User: The target is the Activator of Hsp90 ATPase homologue 1/2-like C-terminal domain-containing protein from Neomicrococcus: MKLERVLKAPRATVWSAWTEVPVLVQWFAPDGWTVRESDAVIDARVGGREHFVMHSIENPDMQSPVDAVFVEVREPELLVGQTEATPQNGGNVMELRVELEEVDAETTLMKVSQGPYDAEILPLAQEGWGSTLRKLEALLAK
The starting design, a 90-residue minibinder, is: GKELNISFSEAFGNPELARELVEKYLKILERRLKYYGADDDPKKMVEQMKKELKKLDDKAASGEISKEKYLKLLIELLYFIFFFFIWSRS

The predicted pose of the binder on its target:
Amino acid sequence: MKLERVLKAPRATVWSAWTEVPVLVQWFAPDGWTVRESDAVIDARVGGREHFVMHSIENPDMQSPVDAVFVEVREPELLVGQTEATPQNGGNVMELRVELEEVDAETTLMKVSQGPYDAEILPLAQEGWGSTLRKLEALLAK
Amino acid sequence: GKELNISFSEAFGNPELARELVEKYLKILERRLKYYGADDDPKKMVEQMKKELKKLDDKAASGEISKEKYLKLLIELLYFIFFFFIWSRS
Repeated sequence: MKLERVLKAPRATVWSAWTEVPVLVQWFAPDGWTVRESDAVIDARVGGREHFVMHSIENPDMQSPVDAVFVEVREPELLVGQTEATPQNGGNVMELRVELEEVDAETTLMKVSQGPYDAEILPLAQEGWGSTLRKLEALLAK
Repeated sequence: GKELNISFSEAFGNPELARELVEKYLKILERRLKYYGADDDPKKMVEQMKKELKKLDDKAASGEISKEKYLKLLIELLYFIFFFFIWSRS
């Protein structure tokens, strides 16, 4: 999956949205789900861990933990994390890559890639990431 | 195999199509969990998702929730399935 967005925010602000718990919890959960700030940890350094738990607003008994390890971190321009191979991801180590390019002092080009995916899952991943990044755009437009 | 190509744009305006997408991806999850020999925890989560879908169907059929609320909750379940594919632990 690959998506690009031009964001009306300084690059350092976009970096904070990916790396600071109080900011990330405002946008990273899908609609109908929430992340509690007290449950979240982001250690944005090589070998650092990312952990949070998504909770259904409508059905609190439904929850999903998220775990990743950062493998590249070059503030404020590159963030790369990986998740374990699992049965549900098809036995693949999944990777998220976020590249931030400064367009000007108030504008950032964000490039996000995440995968791998086969053809039957890729459309869901593109839709899910598209929905999530629209929330980031909306947050930063305030 | 043979598969119906449902656009997300069409499905997000139509509860029947949205439900078909949820079922499609739940079946894909079940197949993967079986093929890769998953532990009980991911399998229990898929069973919980199926119970949730059944609860939404029953509430919509009884009129307890509107068609609009049903569609919204189906879309939210679909997004949870997406996150489960990429972020959850085994």
Where do they meet?

Expert: The binder's fourth helix lies between the target's 121–131 helix and a patch around target P30, W33 and M54. Its second helix reaches target E120 and the 87–90 loop. Every structure and binding outcome here is computed, with nothing measured.

User: The first round mutates the binder from F to Q at position 8 and S to P at 90. F8 rests on target P123, L124 and E127; S90 grazes target Q88. Tell me if this compromises binding.

Expert: Yes, predicted binding is compromised. Q8 keeps only target P123, and P90 meets target T86. Lost aromatic cover may be responsible, though the proline could contribute. The starting design stays the parent, the best so far.

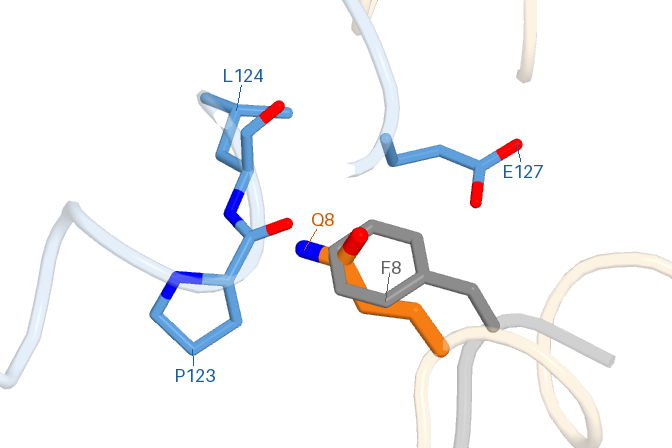
F to Q at position 8 near target P123, L124 and E127, with the old side chain gray, the new orange and target residues blue. Throughout, dashed lines are the polar contacts of just the one model drawn; the text follows the consensus of the predictions, so the two can differ.

User: What happens to binding with L to H at position 29, Y to S at 79 and F to M at 82? L29 touches target Q88, Y79 hydrogen-bonds to target E127 and S131, and F82 covers target L124, A125, G128 and W129.

Expert: It likely drops sharply. H29 has no stable contact, S79 touches only target P30, and M82 retains target L124 and G128. Losing the tyrosine's ring and hydrogen bonds is one plausible cause.

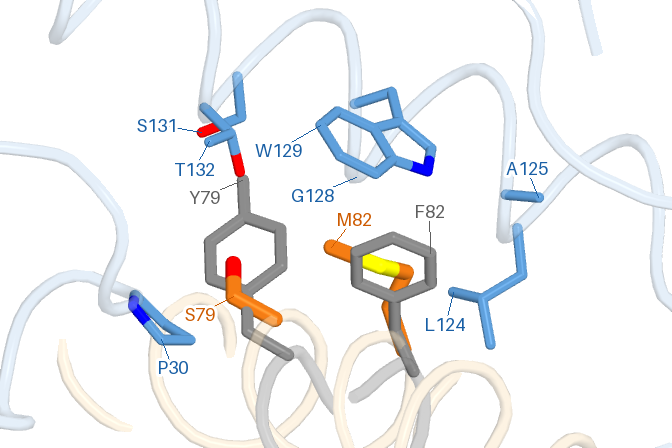
F to M at position 82 and Y to S at 79, beside target P30, L124 and S131.

User: Tell me what R to F at position 31, L to R at 77 and F to Y at 85 do to affinity. R31 salt-bridges target E120, L77 brushes target M62, and F85 contacts target I121 and L124.

Expert: They lower predicted affinity. F31 loses steady contact, while R77 and Y85 keep the same neighbours. The missing salt bridge may explain it, as may a hydroxyl beside hydrophobic residues.

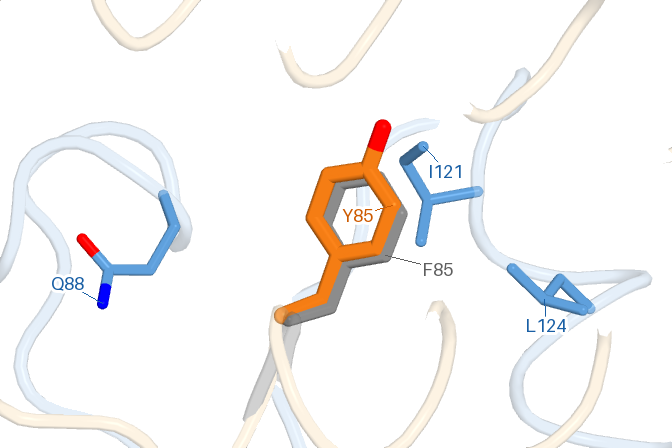
F to Y at position 85, with target Q88, I121 and L124.

User: Characterise the effect of F to M at position 80, F to E at 82 and F to L at 83. F80 touches target W33 and residues 62–64, F82 the target helix, and F83 target P30 and M54.

Expert: Neutral: modelled binding is about the same, so the parent stays. M80 and E82 touch less, but L83 adds target W33 and S64, perhaps compensating.

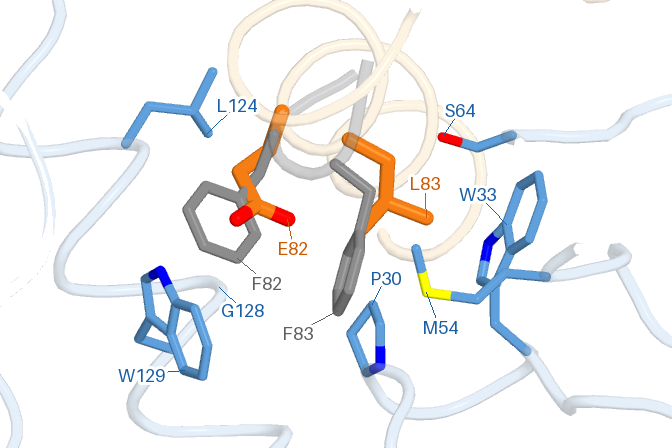
F to E at position 82 and F to L at 83, among target W33, M54 and L124.

User: Is the interaction likely to be reinforced by F to W at position 80 and F to I at 83? Again, F80 lies against target W33 and residues 62–64, and F83 against target P30 and M54.

Expert: Yes, likely reinforced, and this becomes the parent. W80 keeps target W33 and M62 and hydrogen-bonds to target S64 and the Q63 backbone. I83 adds target W33. Tryptophan's ring NH offers bonding that phenylalanine cannot, and isoleucine may fit better, but their shares cannot be separated.

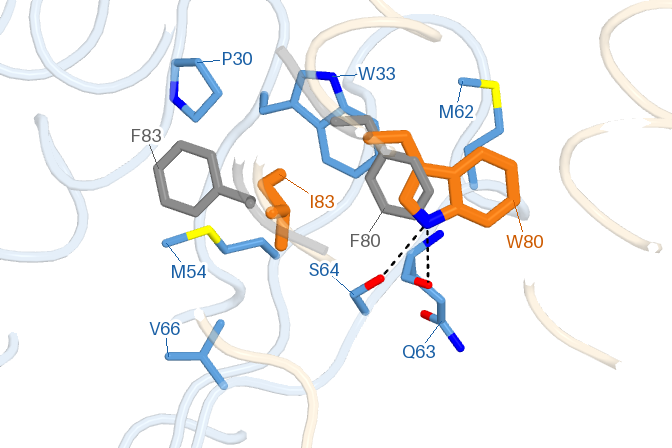
F to W at position 80 and F to I at 83, near target W33, M54, Q63 and S64.

User: Do M to G at position 45 and E to L at 52 make the binder stick better? M45 skims target Q63 and S64; E52 leans on target M62.

Expert: No, predicted binding stays roughly where it was. G45 loses touch and L52 still meets target M62, suggesting that neither original side chain is critical.

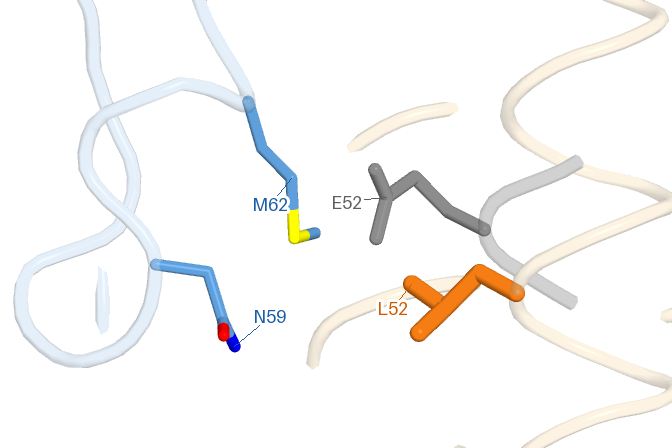
E to L at position 52, beside target N59 and M62.

User: Tell me if E to D at position 76, F to L at 85 and W to D at 87 compromise binding. E76 hydrogen-bonds to target W33 and S56, F85 touches target Q88, I121 and L124, and W87 nestles among target F28, V66, T83, L96 and W129.

Expert: They don't; they strengthen predicted binding, and all three pass into the new parent. D76 keeps those bonds, L85 touches only target I121, and D87 meets target P65, close to the like-charged target D67. Binder Y79 gains a hydrogen bond to target S131. Smaller side chains might let the helix settle, but the contacts do not really explain the gain.

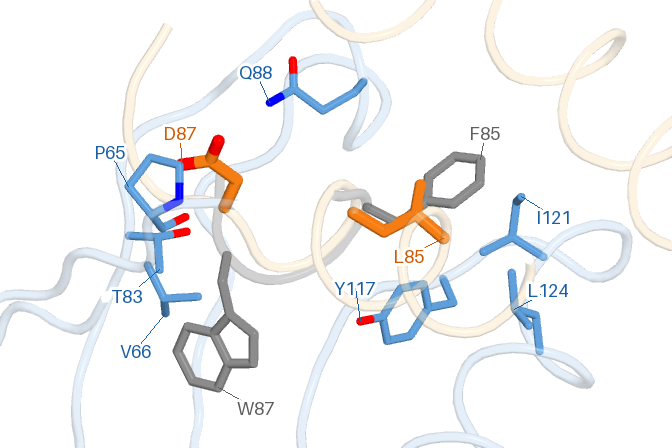
W to D at position 87 and F to L at 85, with target P65, V66 and I121.

User: What happens to binding with A to G at position 38 and R to K at 89? A38 touches target P87; R89 just reaches target T86 and Q88.

Expert: It likely stays put, as does the parent. K89 forms a salt bridge with target E84, while G38 loses contact and binder Y36 and Y79 lose hydrogen bonds. These changes may cancel.

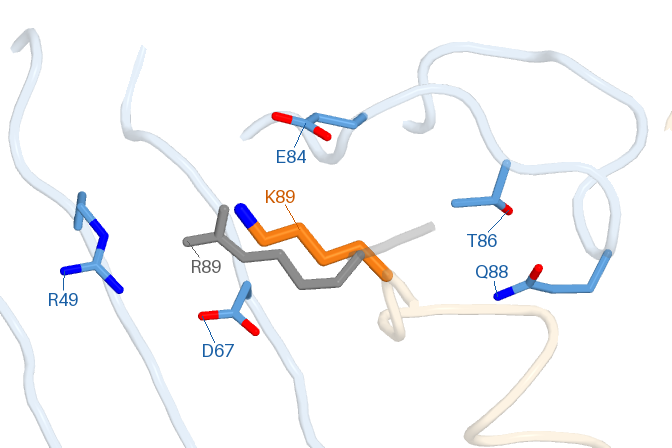
R to K at position 89, near target E84, T86 and Q88.

User: Tell me what I to V at position 28, Y to W at 36 and D to N at 76 do to affinity. I28 touches target E120 and I121, Y36 hydrogen-bonds to the target G90 backbone, and D76 to target W33 and S56.

Expert: They leave expected affinity about unchanged. V28 keeps its partners, and W36 lies on the same loop without the hydrogen bond. N76 keeps its bonds and adds one to the target G32 backbone, so negative charge seems dispensable there.

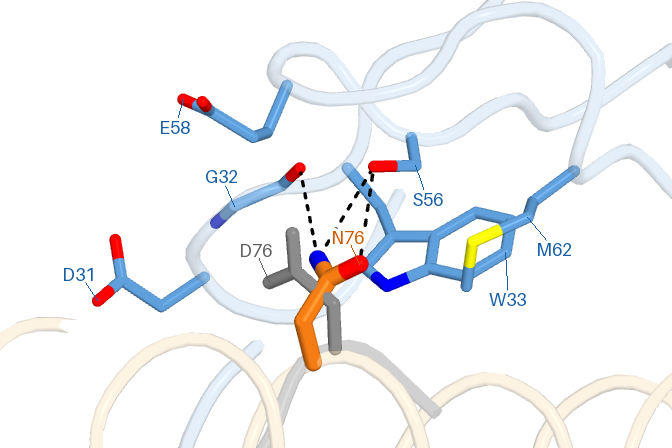
D to N at position 76, with target G32, W33 and S56.

User: Characterise the effect of K to Y at position 72, L to Q at 77 and I to E at 83. K72 grazes target G32 and E58, L77 grazes target M62, and I83 sits against target P30, W33 and M54.

Expert: Strongly unfavourable: predicted binding suffers badly, and the binder cannot be placed reliably, so the new contacts are unknown. A carboxylate in that hydrophobic patch is a likely culprit, though it is not tested alone.

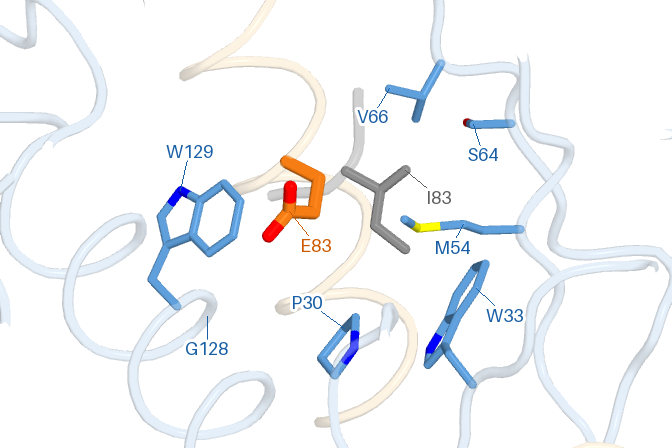
I to E at position 83, overlaid on the parent's pose, near target P30, W33 and M54.

User: Is the interaction likely to be reinforced by L to K at position 33, W to Y at 80 and F to V at 82? L33 touches target P87 and Q88, W80 hydrogen-bonds to target Q63 and S64, and F82 spans target L124 to W129.

Expert: No, likely severely undermined. The binder shifts, K33 has no lasting contact, Y80 lacks those bonds, and V82 reaches only target L124 and A125. Loosening several points together may be the cause.

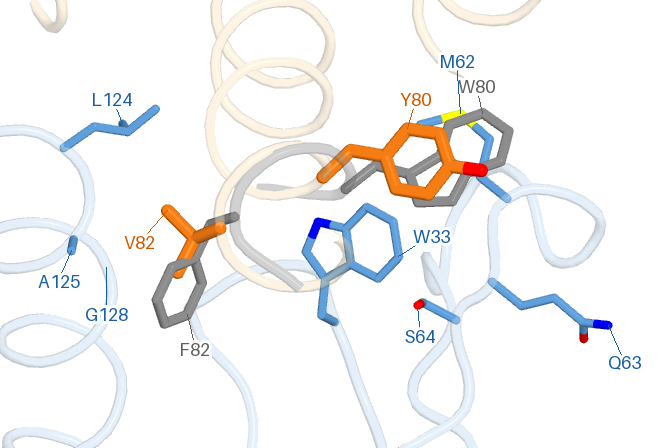
W to Y at position 80 and F to V at 82, with target W33, S64 and L124.

User: Do D to R at position 76 and Y to W at 79 make the binder stick better? D76 hydrogen-bonds to target W33 and S56; Y79 lies across target P30 and G128, bonding to target E127 and S131.

Expert: No, modelled binding hardly moves. R76 trades target S56 for a salt bridge with target E58. W79 loses the hydrogen bonds but covers similar ground, suggesting that a large ring can suffice.

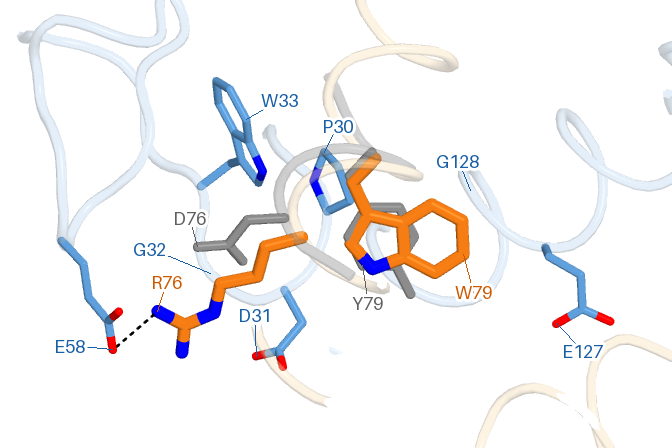
Y to W at position 79 and D to R at 76, near target P30, E58 and E127.

User: Tell me if F to S at position 82, S to N at 88 and R to F at 89 compromise binding. F82 covers the target helix, S88 hydrogen-bonds to the target D67 backbone, and R89 brushes target T86 and Q88.

Expert: No, predicted binding is essentially intact. S82 keeps only target L124, but N88 hydrogen-bonds to target Q88, F89 rests against it, and binder L85 gains target Y117 and L124. These may offset the missing ring.

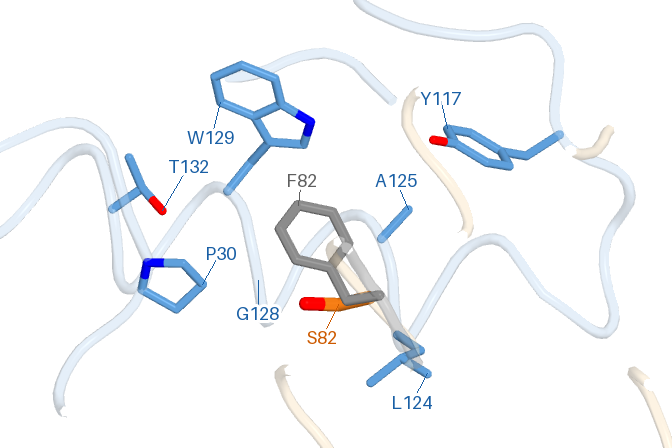
F to S at position 82, beside target L124, G128 and W129.

User: What happens to binding with P to Q at position 42, M to K at 45 and S to G at 88? P42 skims target Q88, M45 skims target Q63 and S64, and S88 bonds to target D67.

Expert: It likely holds steady. Q42 meets target P87, K45 hydrogen-bonds to the target Q63 backbone, and G88 makes only faint contact. These look like even exchanges at the rim.

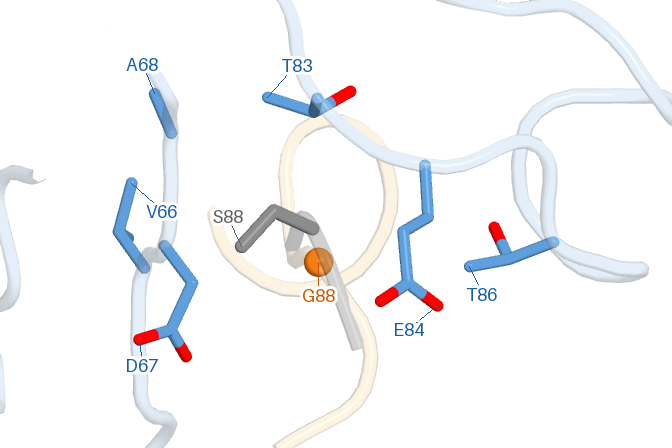
S to G at position 88, near target D67, T83 and T86.

User: Tell me what Y to E at position 79 and F to L at 82 do to affinity. Y79 bonds to target E127 and S131; F82 touches target L124, A125, G128 and W129.

Expert: They reduce predicted affinity. E79 loses those bonds and brings negative charge near target E127, while L82 lets go of target W129. Since position 82 can tolerate even serine, the lost ring and repulsion at 79 are likelier causes.

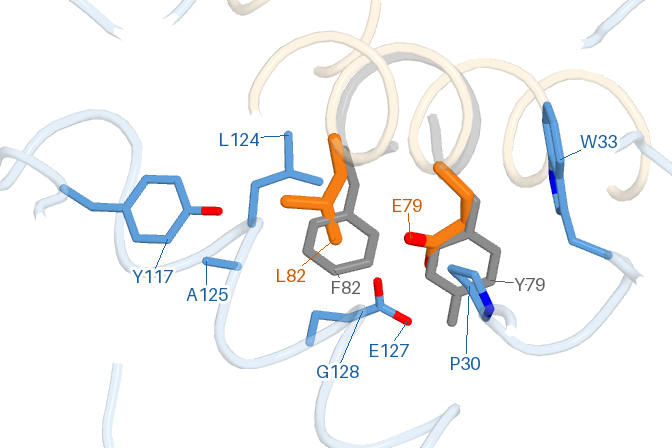
Y to E at position 79 and F to L at 82, with target P30, L124 and E127.

User: Characterise the effect of Y to T at position 36 and L to Q at 85. Y36 lies on target P87, G90 and G91, bonding to G90; L85 touches target I121.

Expert: Neutral: computed binding is much the same. T36 bonds to the target P87 backbone instead, and Q85 touches target Y117 and I121. Both positions seem to accept polar side chains.

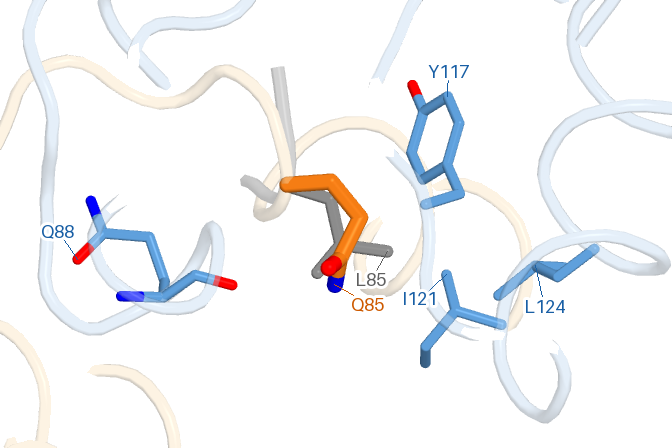
L to Q at position 85, beside target Y117, I121 and L124.

User: Is the interaction likely to be reinforced by F to V at position 82 and I to M at 83? F82 spans target L124 to W129; I83 contacts target P30, W33 and M54.

Expert: No, likely undermined. V82 retains only target L124, and M83 adds target S64, while binder Y79 loses contact with target D31 and S131. The pair may unsettle Y79, since shrinking position 82 is not always harmful.

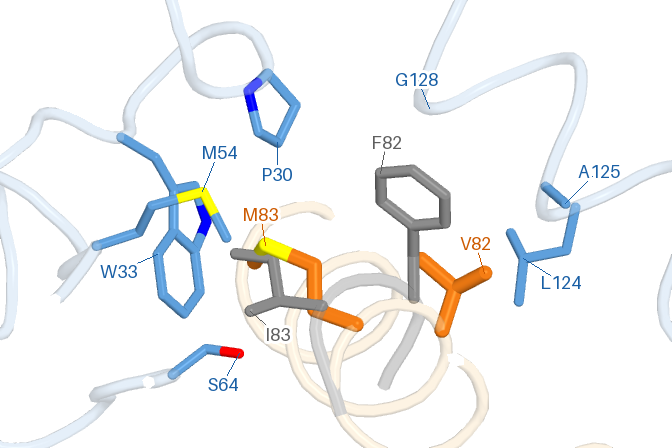
I to M at position 83 and F to V at 82, among target W33, M54 and L124.

User: Which design is best overall, and what does this target want?

Expert: The round seven design, carrying D76, W80, I83, L85 and D87, is predicted to bind better than the start, with a confidently modelled interface: GKELNISFSEAFGNPELARELVEKYLKILERRLKYYGADDDPKKMVEQMKKELKKLDDKAASGEISKEKYLKLLIDLLYWIFIFLIDSRS

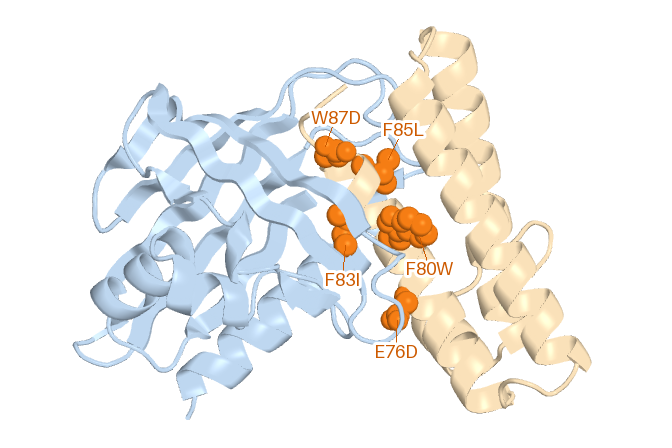
The final complex, with the target pale blue, the binder pale orange and side chains that differ from the start as orange spheres.

The predictions favour an interface centred on the binder's fourth helix, though every round combines mutations, so individual roles are inferred. They favour a large aromatic at 79 over target P30 and G128, tryptophan at 80 bonding to target Q63 and S64, and a branched hydrophobic residue at 83 against target P30, W33 and M54. Phenylalanine at 82 gives the broadest cover of the target helix, but is sometimes replaceable. Leucine at 85 and aspartate at 87 belong to the best design, so neither position needs a ring.

Binder F8, R31 and L33 look worth keeping, while positions 36, 45, 52, 76, 88 and 89 appear tolerant. The predictions argue against serine or glutamate at 79, valine at 82, and especially negative charge at 83.